# Editing a minibinder against 5-hydroxyisourate hydrolase

The target was 5-hydroxyisourate hydrolase: MRTGITTHVLDLIQGLPGSNILVELWQYKGKERLLLSSARTNDDGRVEQPLLHELVPGEFELVFHLKDYWQSTKTANVLFETVPIRFHVKVGEPHYHIPLLLSAWGYQTYRGS

The starting minibinder was: SLLPKDANGRNIEIFIGIEQKGDELVLRATLYDFDTPRSKIAYSTIPADSDDDALHDGILKVVREVKQ

Backbone model:
Amino acid sequence: MRTGITTHVLDLIQGLPGSNILVELWQYKGKERLLLSSARTNDDGRVEQPLLHELVPGEFELVFHLKDYWQSTKTANVLFETVPIRFHVKVGEPHYHIPLLLSAWGYQTYRGS
Amino acid sequence: SLLPKDANGRNIEIFIGIEQKGDELVLRATLYDFDTPRSKIAYSTIPADSDDDALHDGILKVVREVKQ
């Protein structure tokens, strides 16, 4: 049974997973946010461990840091050096998987499984 | 040029559409080539009950196809 918060990065421009991307997980407490964890994506574009193992309800945000990634893939004239994805965790849900589909001037996200 | 440029010097954008049709997911990759300019579209299908690995592989497959 999968639990916690996980992510997966696909680089649409390369047609490859987005590897070695720093991902931070933040939790909102009112107007403030608290950094809970960070990890780099592996060669498959995934975090090896959930960014949060045991869920609590609340408002969370994944932040993807792309500046060094874009340099490493030699992708020029990009728009986003960071991508924030804010989402709500509901009571009773054991797992949230929030992938990032990454392009140069756009990105897409969804709730996966 | 100020256009986005991939590692091969192509000025492209790509985005993905996912639509459930019955018991299948239809994956669509749309590539816009700023230089020609033209768009290209590729499609693939996977079962609607596919897990994340199958969806991930399907998306990469259709992206690679549209880039050809």

All structures and binding outcomes described here were computed, not measured.

## L3A+I16V

Upon L3A+I16V, the complex was predicted to form far more readily. In the binder's opening loop, Ala3 gave up leucine's contact with target Trp105. On its first strand, Val16 still met target Leu12 but no longer reached Leu101. Their backbone hydrogen bonds, to target Asn77 and Gln108 respectively, survived. Smaller side chains may have eased the fit, though neither edit was tested alone. Both were carried forward.

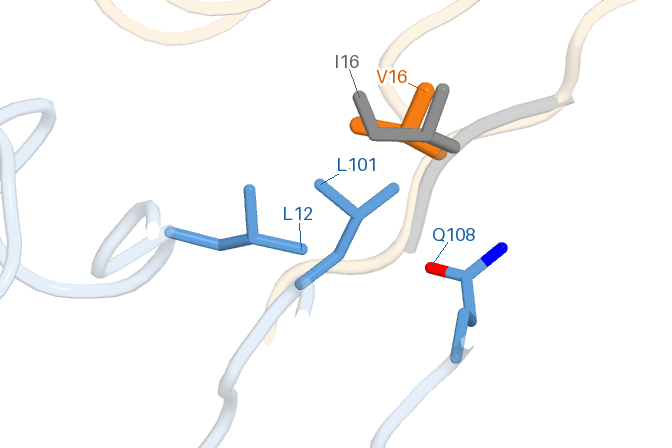
I16V beside target Leu12, Leu101 and Gln108, with the old side chain gray, the new one orange and target residues blue. Only one of the repeated predictions is pictured each time, with dashes for its possible hydrogen bonds; the text counts only contacts that most of the models share.

## I59M+L60I

I59M+L60I weakened predicted affinity relative to the best design so far. On the binder's helix, Met59 added target Tyr110 to its contacts, while Ile60 kept target Leu10 and Pro17 but lost Gly15 and Leu16. Isoleucine branches nearer the backbone than leucine and may have covered this patch less well. The mutant was dropped.

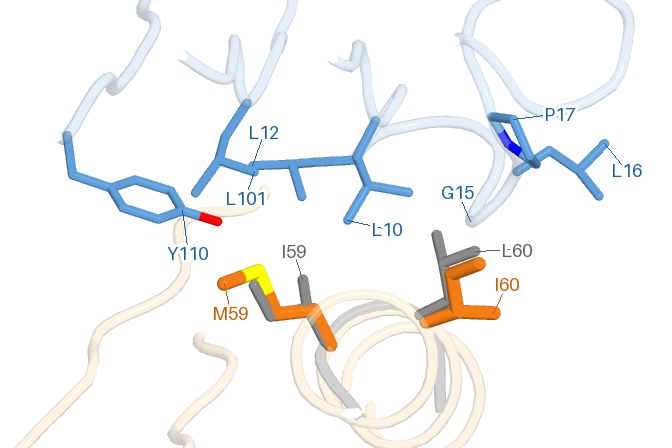
I59M and L60I with target Leu10, Gly15, Leu16, Pro17 and Tyr110.

## L2K+D6I

L2K+D6I left the design a far weaker binder in the prediction. Both loop positions had only grazed the target. Ile6 now rested against target Ile13, but binder His56 and Ile59 lost their packing with target Pro99 and Leu101, respectively, suggesting a less well seated helix. Neither edit was kept.

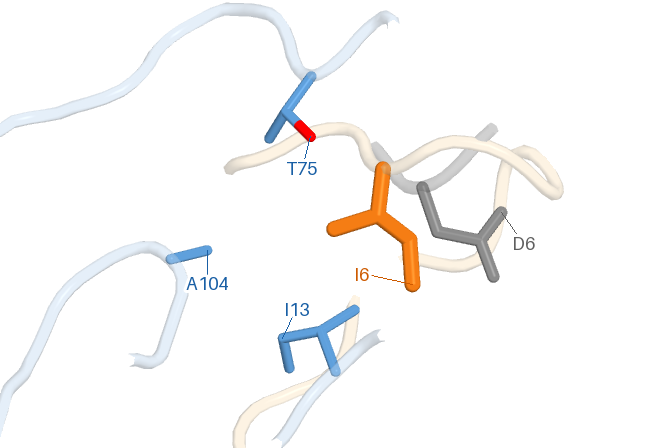
D6I near target Ile13, Thr75 and Ala104.

## A7Y+I59Q

With A7Y+I59Q swapped in, modelled binding ended up far weaker. Binder position 7 remained peripheral. Gln59 hydrogen-bonded to target Tyr110 but lost isoleucine's packing against Leu10 and Leu101, a nonpolar surface probably ill suited to an amide. Backbone hydrogen bonds from binder Ala3, Lys5 and Ile14 also disappeared, and the mutant was set aside.

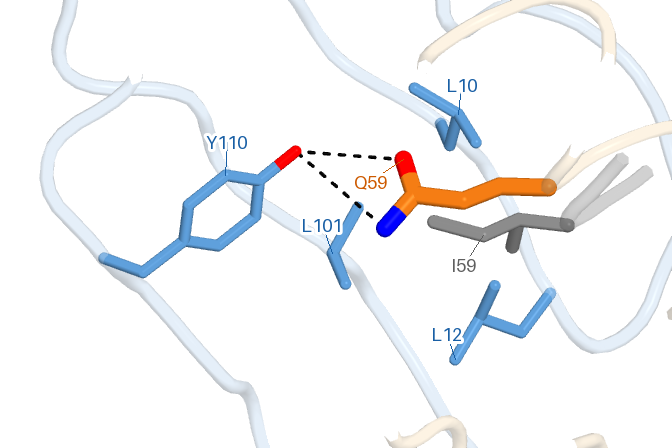
I59Q among target Leu10, Leu12, Leu101 and Tyr110.

## P4V+K5V

P4V+K5V amounted to a large downgrade in predicted binding. Val4 retained proline's contacts with target Ala104 and Trp105, but the binder loop lost backbone hydrogen bonds to target Ala76 and Asn77. Proline restricts backbone shape and valine favors extended conformations, so the loop may have shifted. Both edits were discarded.

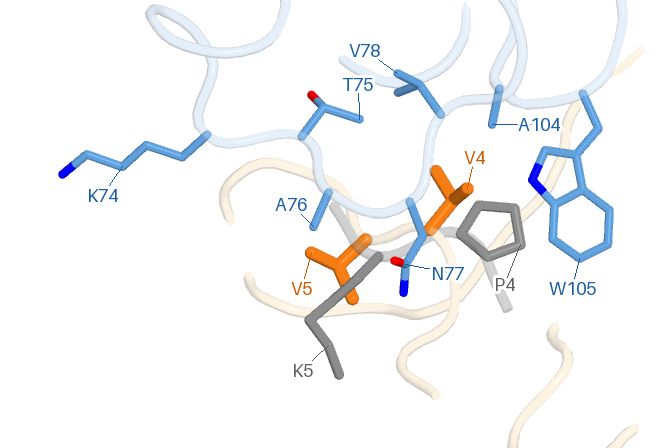
P4V and K5V beside target Ala76, Asn77, Ala104 and Trp105.

## A7W+D52Q

The A7W+D52Q mutant's affinity was estimated to be far below that of the best design so far. Binder Ala7 had hardly met the target, whereas Asp52 had formed a salt bridge with target Arg46 and a hydrogen bond to His97. Losing that charge was a plausible cost, but the mutant could not be placed reliably, leaving its contacts unknown. It was not kept.

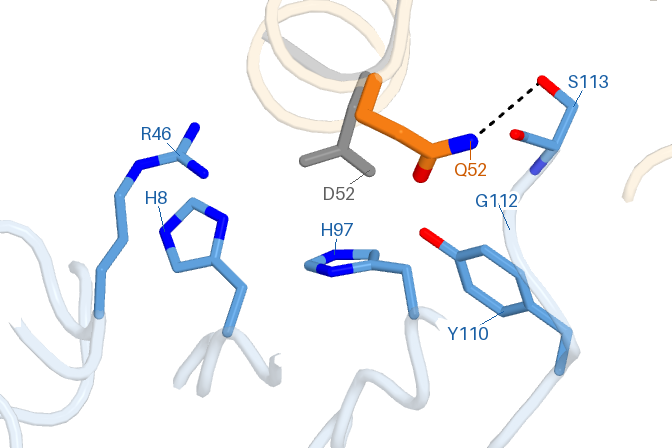
D52Q with target His8, Arg46 and His97.

## I14N+K67E

Upon I14N+K67E, the modelled complex formed far less readily. Asn14 kept the strand's backbone bond to target Ser103 but lost packing with Ile13. Near the helix end, binder Lys67 had donated hydrogen bonds to the backbone of target Ile13 and Gln14, which glutamate could not do. Either loss may have mattered, and the pair was dropped.

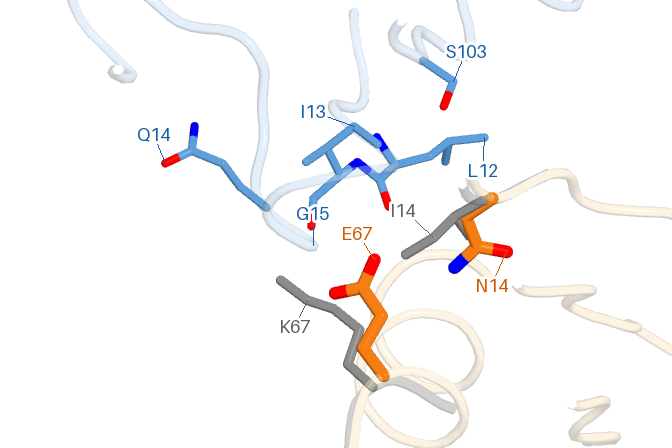
I14N and K67E near target Leu12, Ile13, Gln14 and Ser103.

## S1N+V16I

S1N+V16I sharply weakened predicted affinity. Asn1 lost the binder terminus's backbone bond to target Asn77. Ile16 regained target Leu101, but binder Glu13 lost a hydrogen bond to target Ala104, and binder Arg64 stopped packing against target Gly15. The extra reach apparently did not compensate, so Ser1 and Val16 stayed.

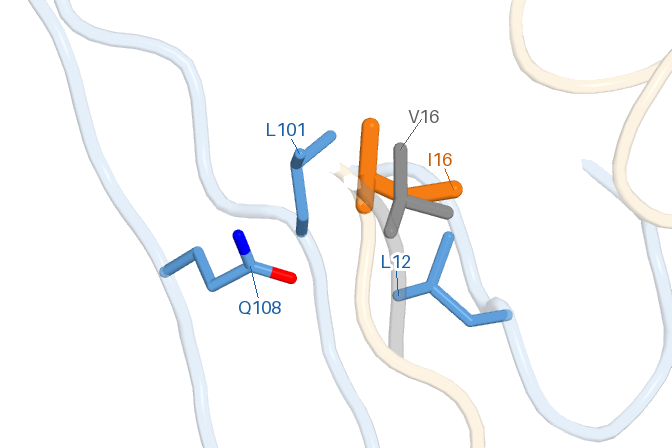
V16I beside target Leu12, Leu101 and Gln108.

## K5S+I12G

K5S+I12G left a much weaker predicted binder. The loop lost backbone bonds to target Ala76 and Asn77, and binder Pro4 came away from target Ala104 and Trp105. Binder Ile12 had made little contact, but a flexible glycine in the strand may have loosened the preceding loop. Neither edit was retained.

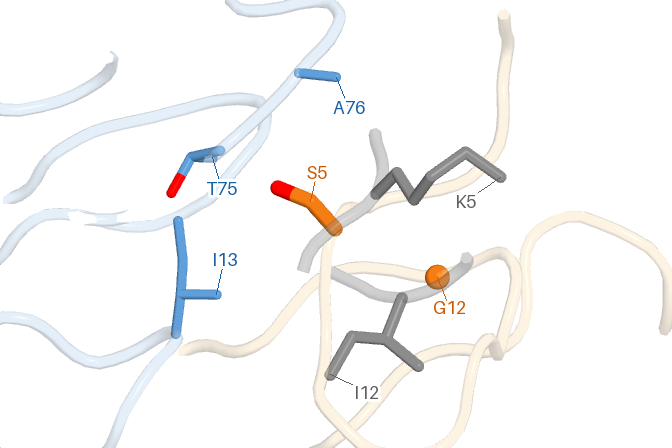
K5S and I12G near target Ile13, Thr75 and Ala76.

## K5R+V16I

Swapping in K5R+V16I made computed binding far weaker. Arg5 preserved the positive charge but not the backbone bond to target Ala76. Ile16 again reached target Leu101, while binder Ile14 lost its backbone bond to target Ser103. Even conservative edits seemed able to disturb backbone pairing, and these were discarded.

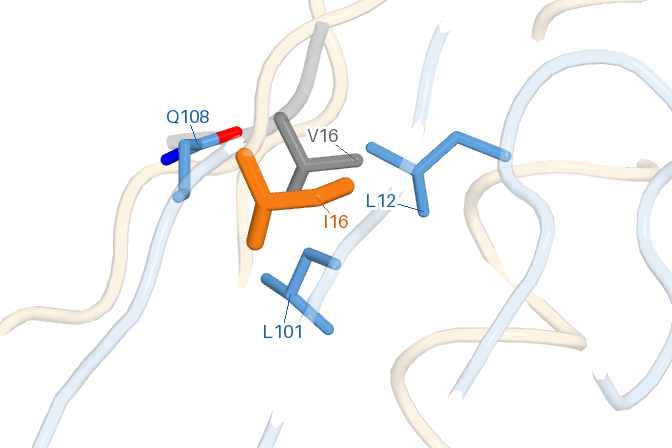
V16I with target Leu12, Leu101 and Gln108.

## D6T+L60V

D6T+L60V was a large downgrade to modelled binding. Thr6 gained packing with target Ile13, but Val60 touched only target Leu10, giving up Gly15, Leu16 and Pro17. As with isoleucine, the branching probably suited this patch poorly, and valine was shorter too. The mutant was dropped.

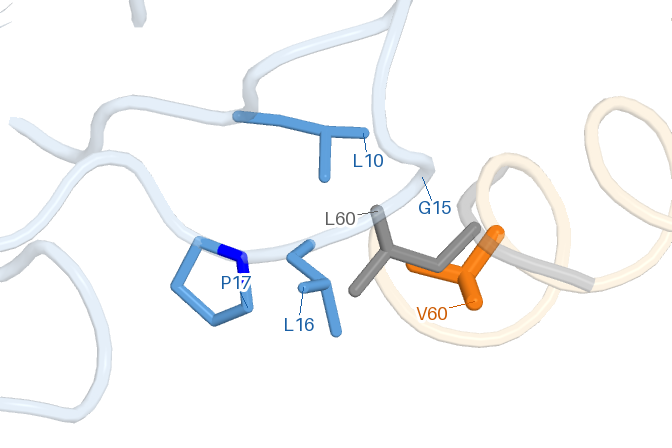
L60V beside target Leu10, Gly15, Leu16 and Pro17.

## D51N+L55F

The estimated affinity of D51N+L55F was close to that of the best design so far. Binder loop position 51 made no lasting contact in either form. On the helix, Phe55 lay against target Tyr110 as leucine had, suggesting room for either nonpolar shape, although binder Ile59 lost target Leu101. The edits were not adopted.

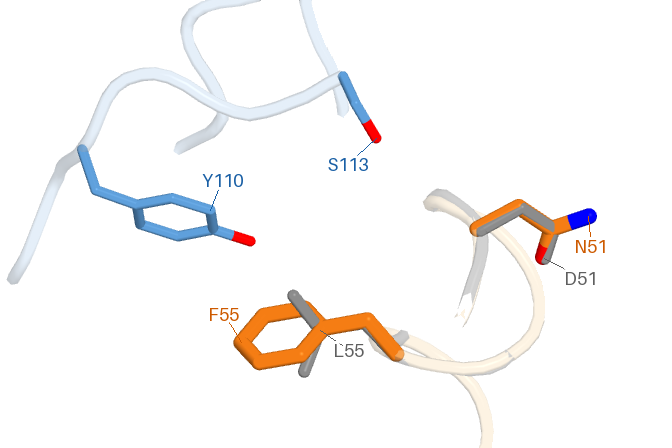
D51N and L55F with target Tyr110 and Ser113.

## A3Q+H56M

Upon A3Q+H56M, the complex was predicted to form less readily. Gln3 kept the backbone bond to target Asn77. On the helix, Met56 preserved packing with target His8, Leu10 and Pro99 but lost histidine's hydrogen bonds to His8 and Tyr110. Filling the space was perhaps not enough, and neither edit was kept.

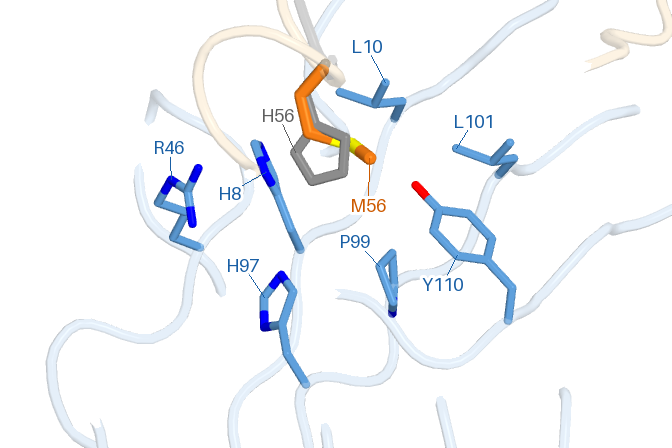
H56M among target His8, Leu10, Pro99 and Tyr110.

## E13M+L60V

E13M+L60V greatly weakened computed affinity. Binder Glu13 had hydrogen-bonded to target Ser103 and the backbone of Ala104 and Trp105, a role methionine was unlikely to fill, and Val60 had earlier covered less surface than leucine. No dependable bound structure emerged to check either explanation. The pair was discarded.

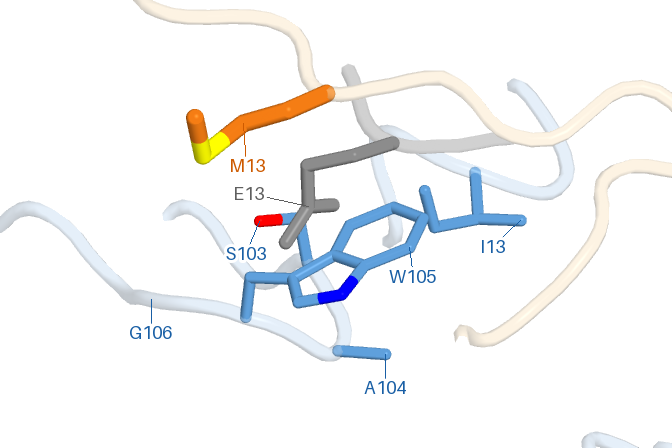
E13M near target Ser103, Ala104 and Trp105.

## I14S+F15W

I14S+F15W left the design a stronger binder in the prediction. Ser14 exchanged packing against target Leu12 and Ile13 for a hydrogen bond to the Leu12 backbone, while keeping its own backbone bond to target Ser103. Binder Trp15, like phenylalanine, only brushed the target. A small hydroxyl may have suited the exposed target backbone, but the two contributions could not be separated. Both edits were carried forward.

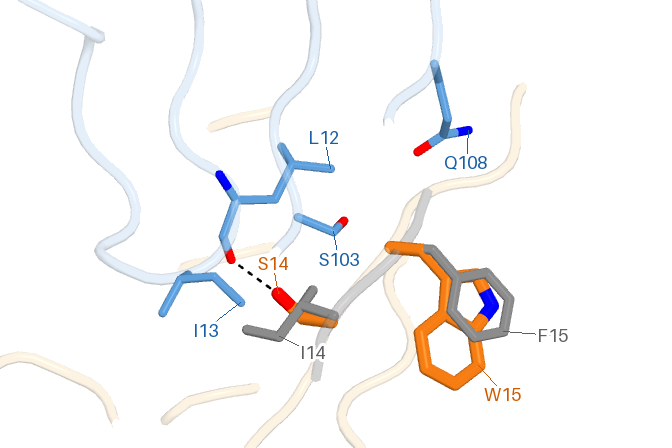
I14S and F15W beside target Leu12, Ile13, Ser103 and Gln108.

## I12T+H56M

With I12T+H56M swapped in, predicted binding fell far below that of the best design so far. Thr12 lost a marginal contact with target Ile13. Met56 added target Leu101 but again lacked the hydrogen bonds to His8 and Tyr110. The contacts did not clearly explain why this drop exceeded that of A3Q+H56M. The mutant was set aside.

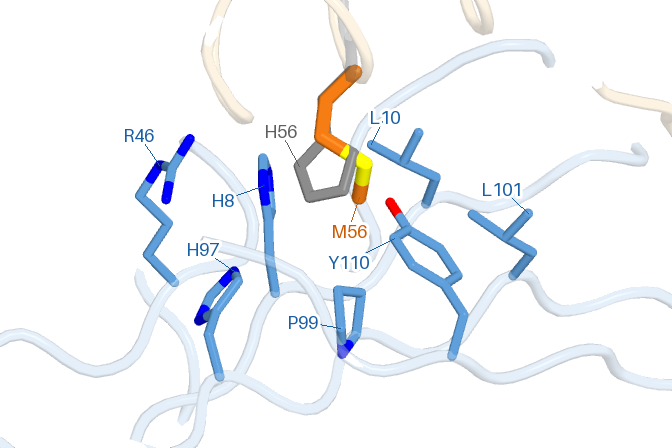
H56M with target His8, Leu10, Pro99, Leu101 and Tyr110.

## S14I+V16I

S14I+V16I proved a large downgrade in computed binding. Restoring these starting residues removed serine's hydrogen bond to target Leu12 and recovered contact with Leu101. As in the other V16I mutants, binder Arg64 lost its packing with target Gly15, hinting that extra bulk on the strand shifted the helix. Ser14 and Val16 stayed.

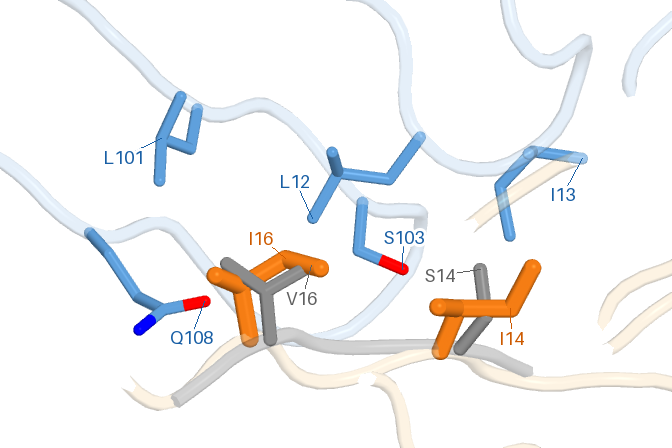
S14I and V16I near target Leu12, Leu101, Ser103 and Gln108.

## K5Y+H56N

The K5Y+H56N mutant's affinity was estimated to be far lower than that of the best design so far. Tyr5 kept the backbone bond to target Ala76 and added packing there and at Asn77. Asn56 retained hydrogen bonds to target His8 and Tyr110 but lost Pro99. Histidine's ring may have mattered, though these modest changes did not fully explain so large a drop. Neither edit was kept.

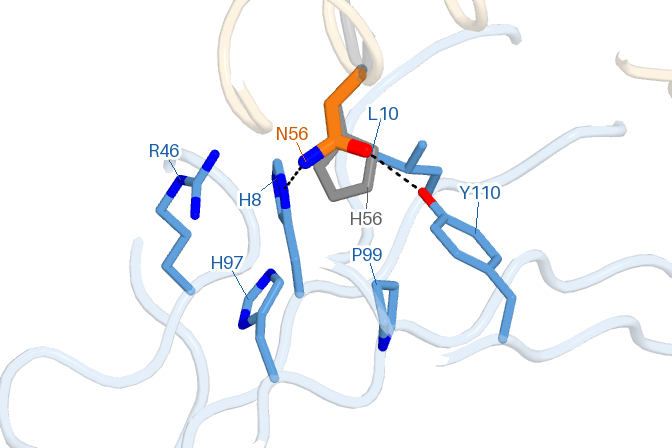
H56N among target His8, Leu10, Pro99 and Tyr110.

## L3A+I14S+F15W+I16V

The best design overall, predicted to bind far better than the starting one, was: SLAPKDANGRNIESWVGIEQKGDELVLRATLYDFDTPRSKIAYSTIPADSDDDALHDGILKVVREVKQ

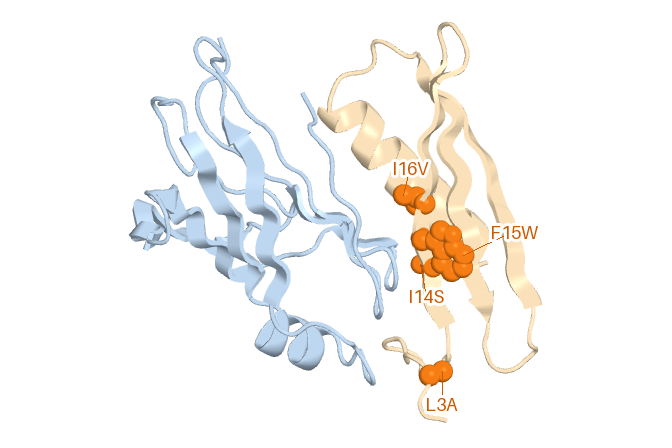
The final complex, with the target pale blue, the binder pale orange and the side chains of L3A+I14S+F15W+I16V as orange spheres.

Because every mutant carried a pair of edits, preferences at single positions remained inferences. In the binder's loop and strand, the predictions favored preserving backbone hydrogen bonds to target Ala76, Asn77, Ser103 and Gln108. They favored Ala3, a rigid Pro4 and Lys5 in the loop, followed on the strand by a hydrogen-bond acceptor at Glu13, a small hydroxyl at Ser14 alongside Trp15, and a compact nonpolar Val16.

On the binder's helix, they favored an acidic Asp52 facing target Arg46, and a histidine at 56 that could both pack and hydrogen-bond. Nonpolar side chains covered the neighboring surface: leucine or phenylalanine at 55 against target Tyr110, Ile59 against target Leu10 and Leu101, and Leu60 across target Leu10 and Gly15 to Pro17.

The predictions disfavored mutants with isoleucine at binder position 16, glycine at 12, an amide at 52 or 59, methionine or asparagine at 56, or branching near the backbone at 60. Added packing generally brought no predicted benefit when established hydrogen bonds or helix contacts were lost along with it.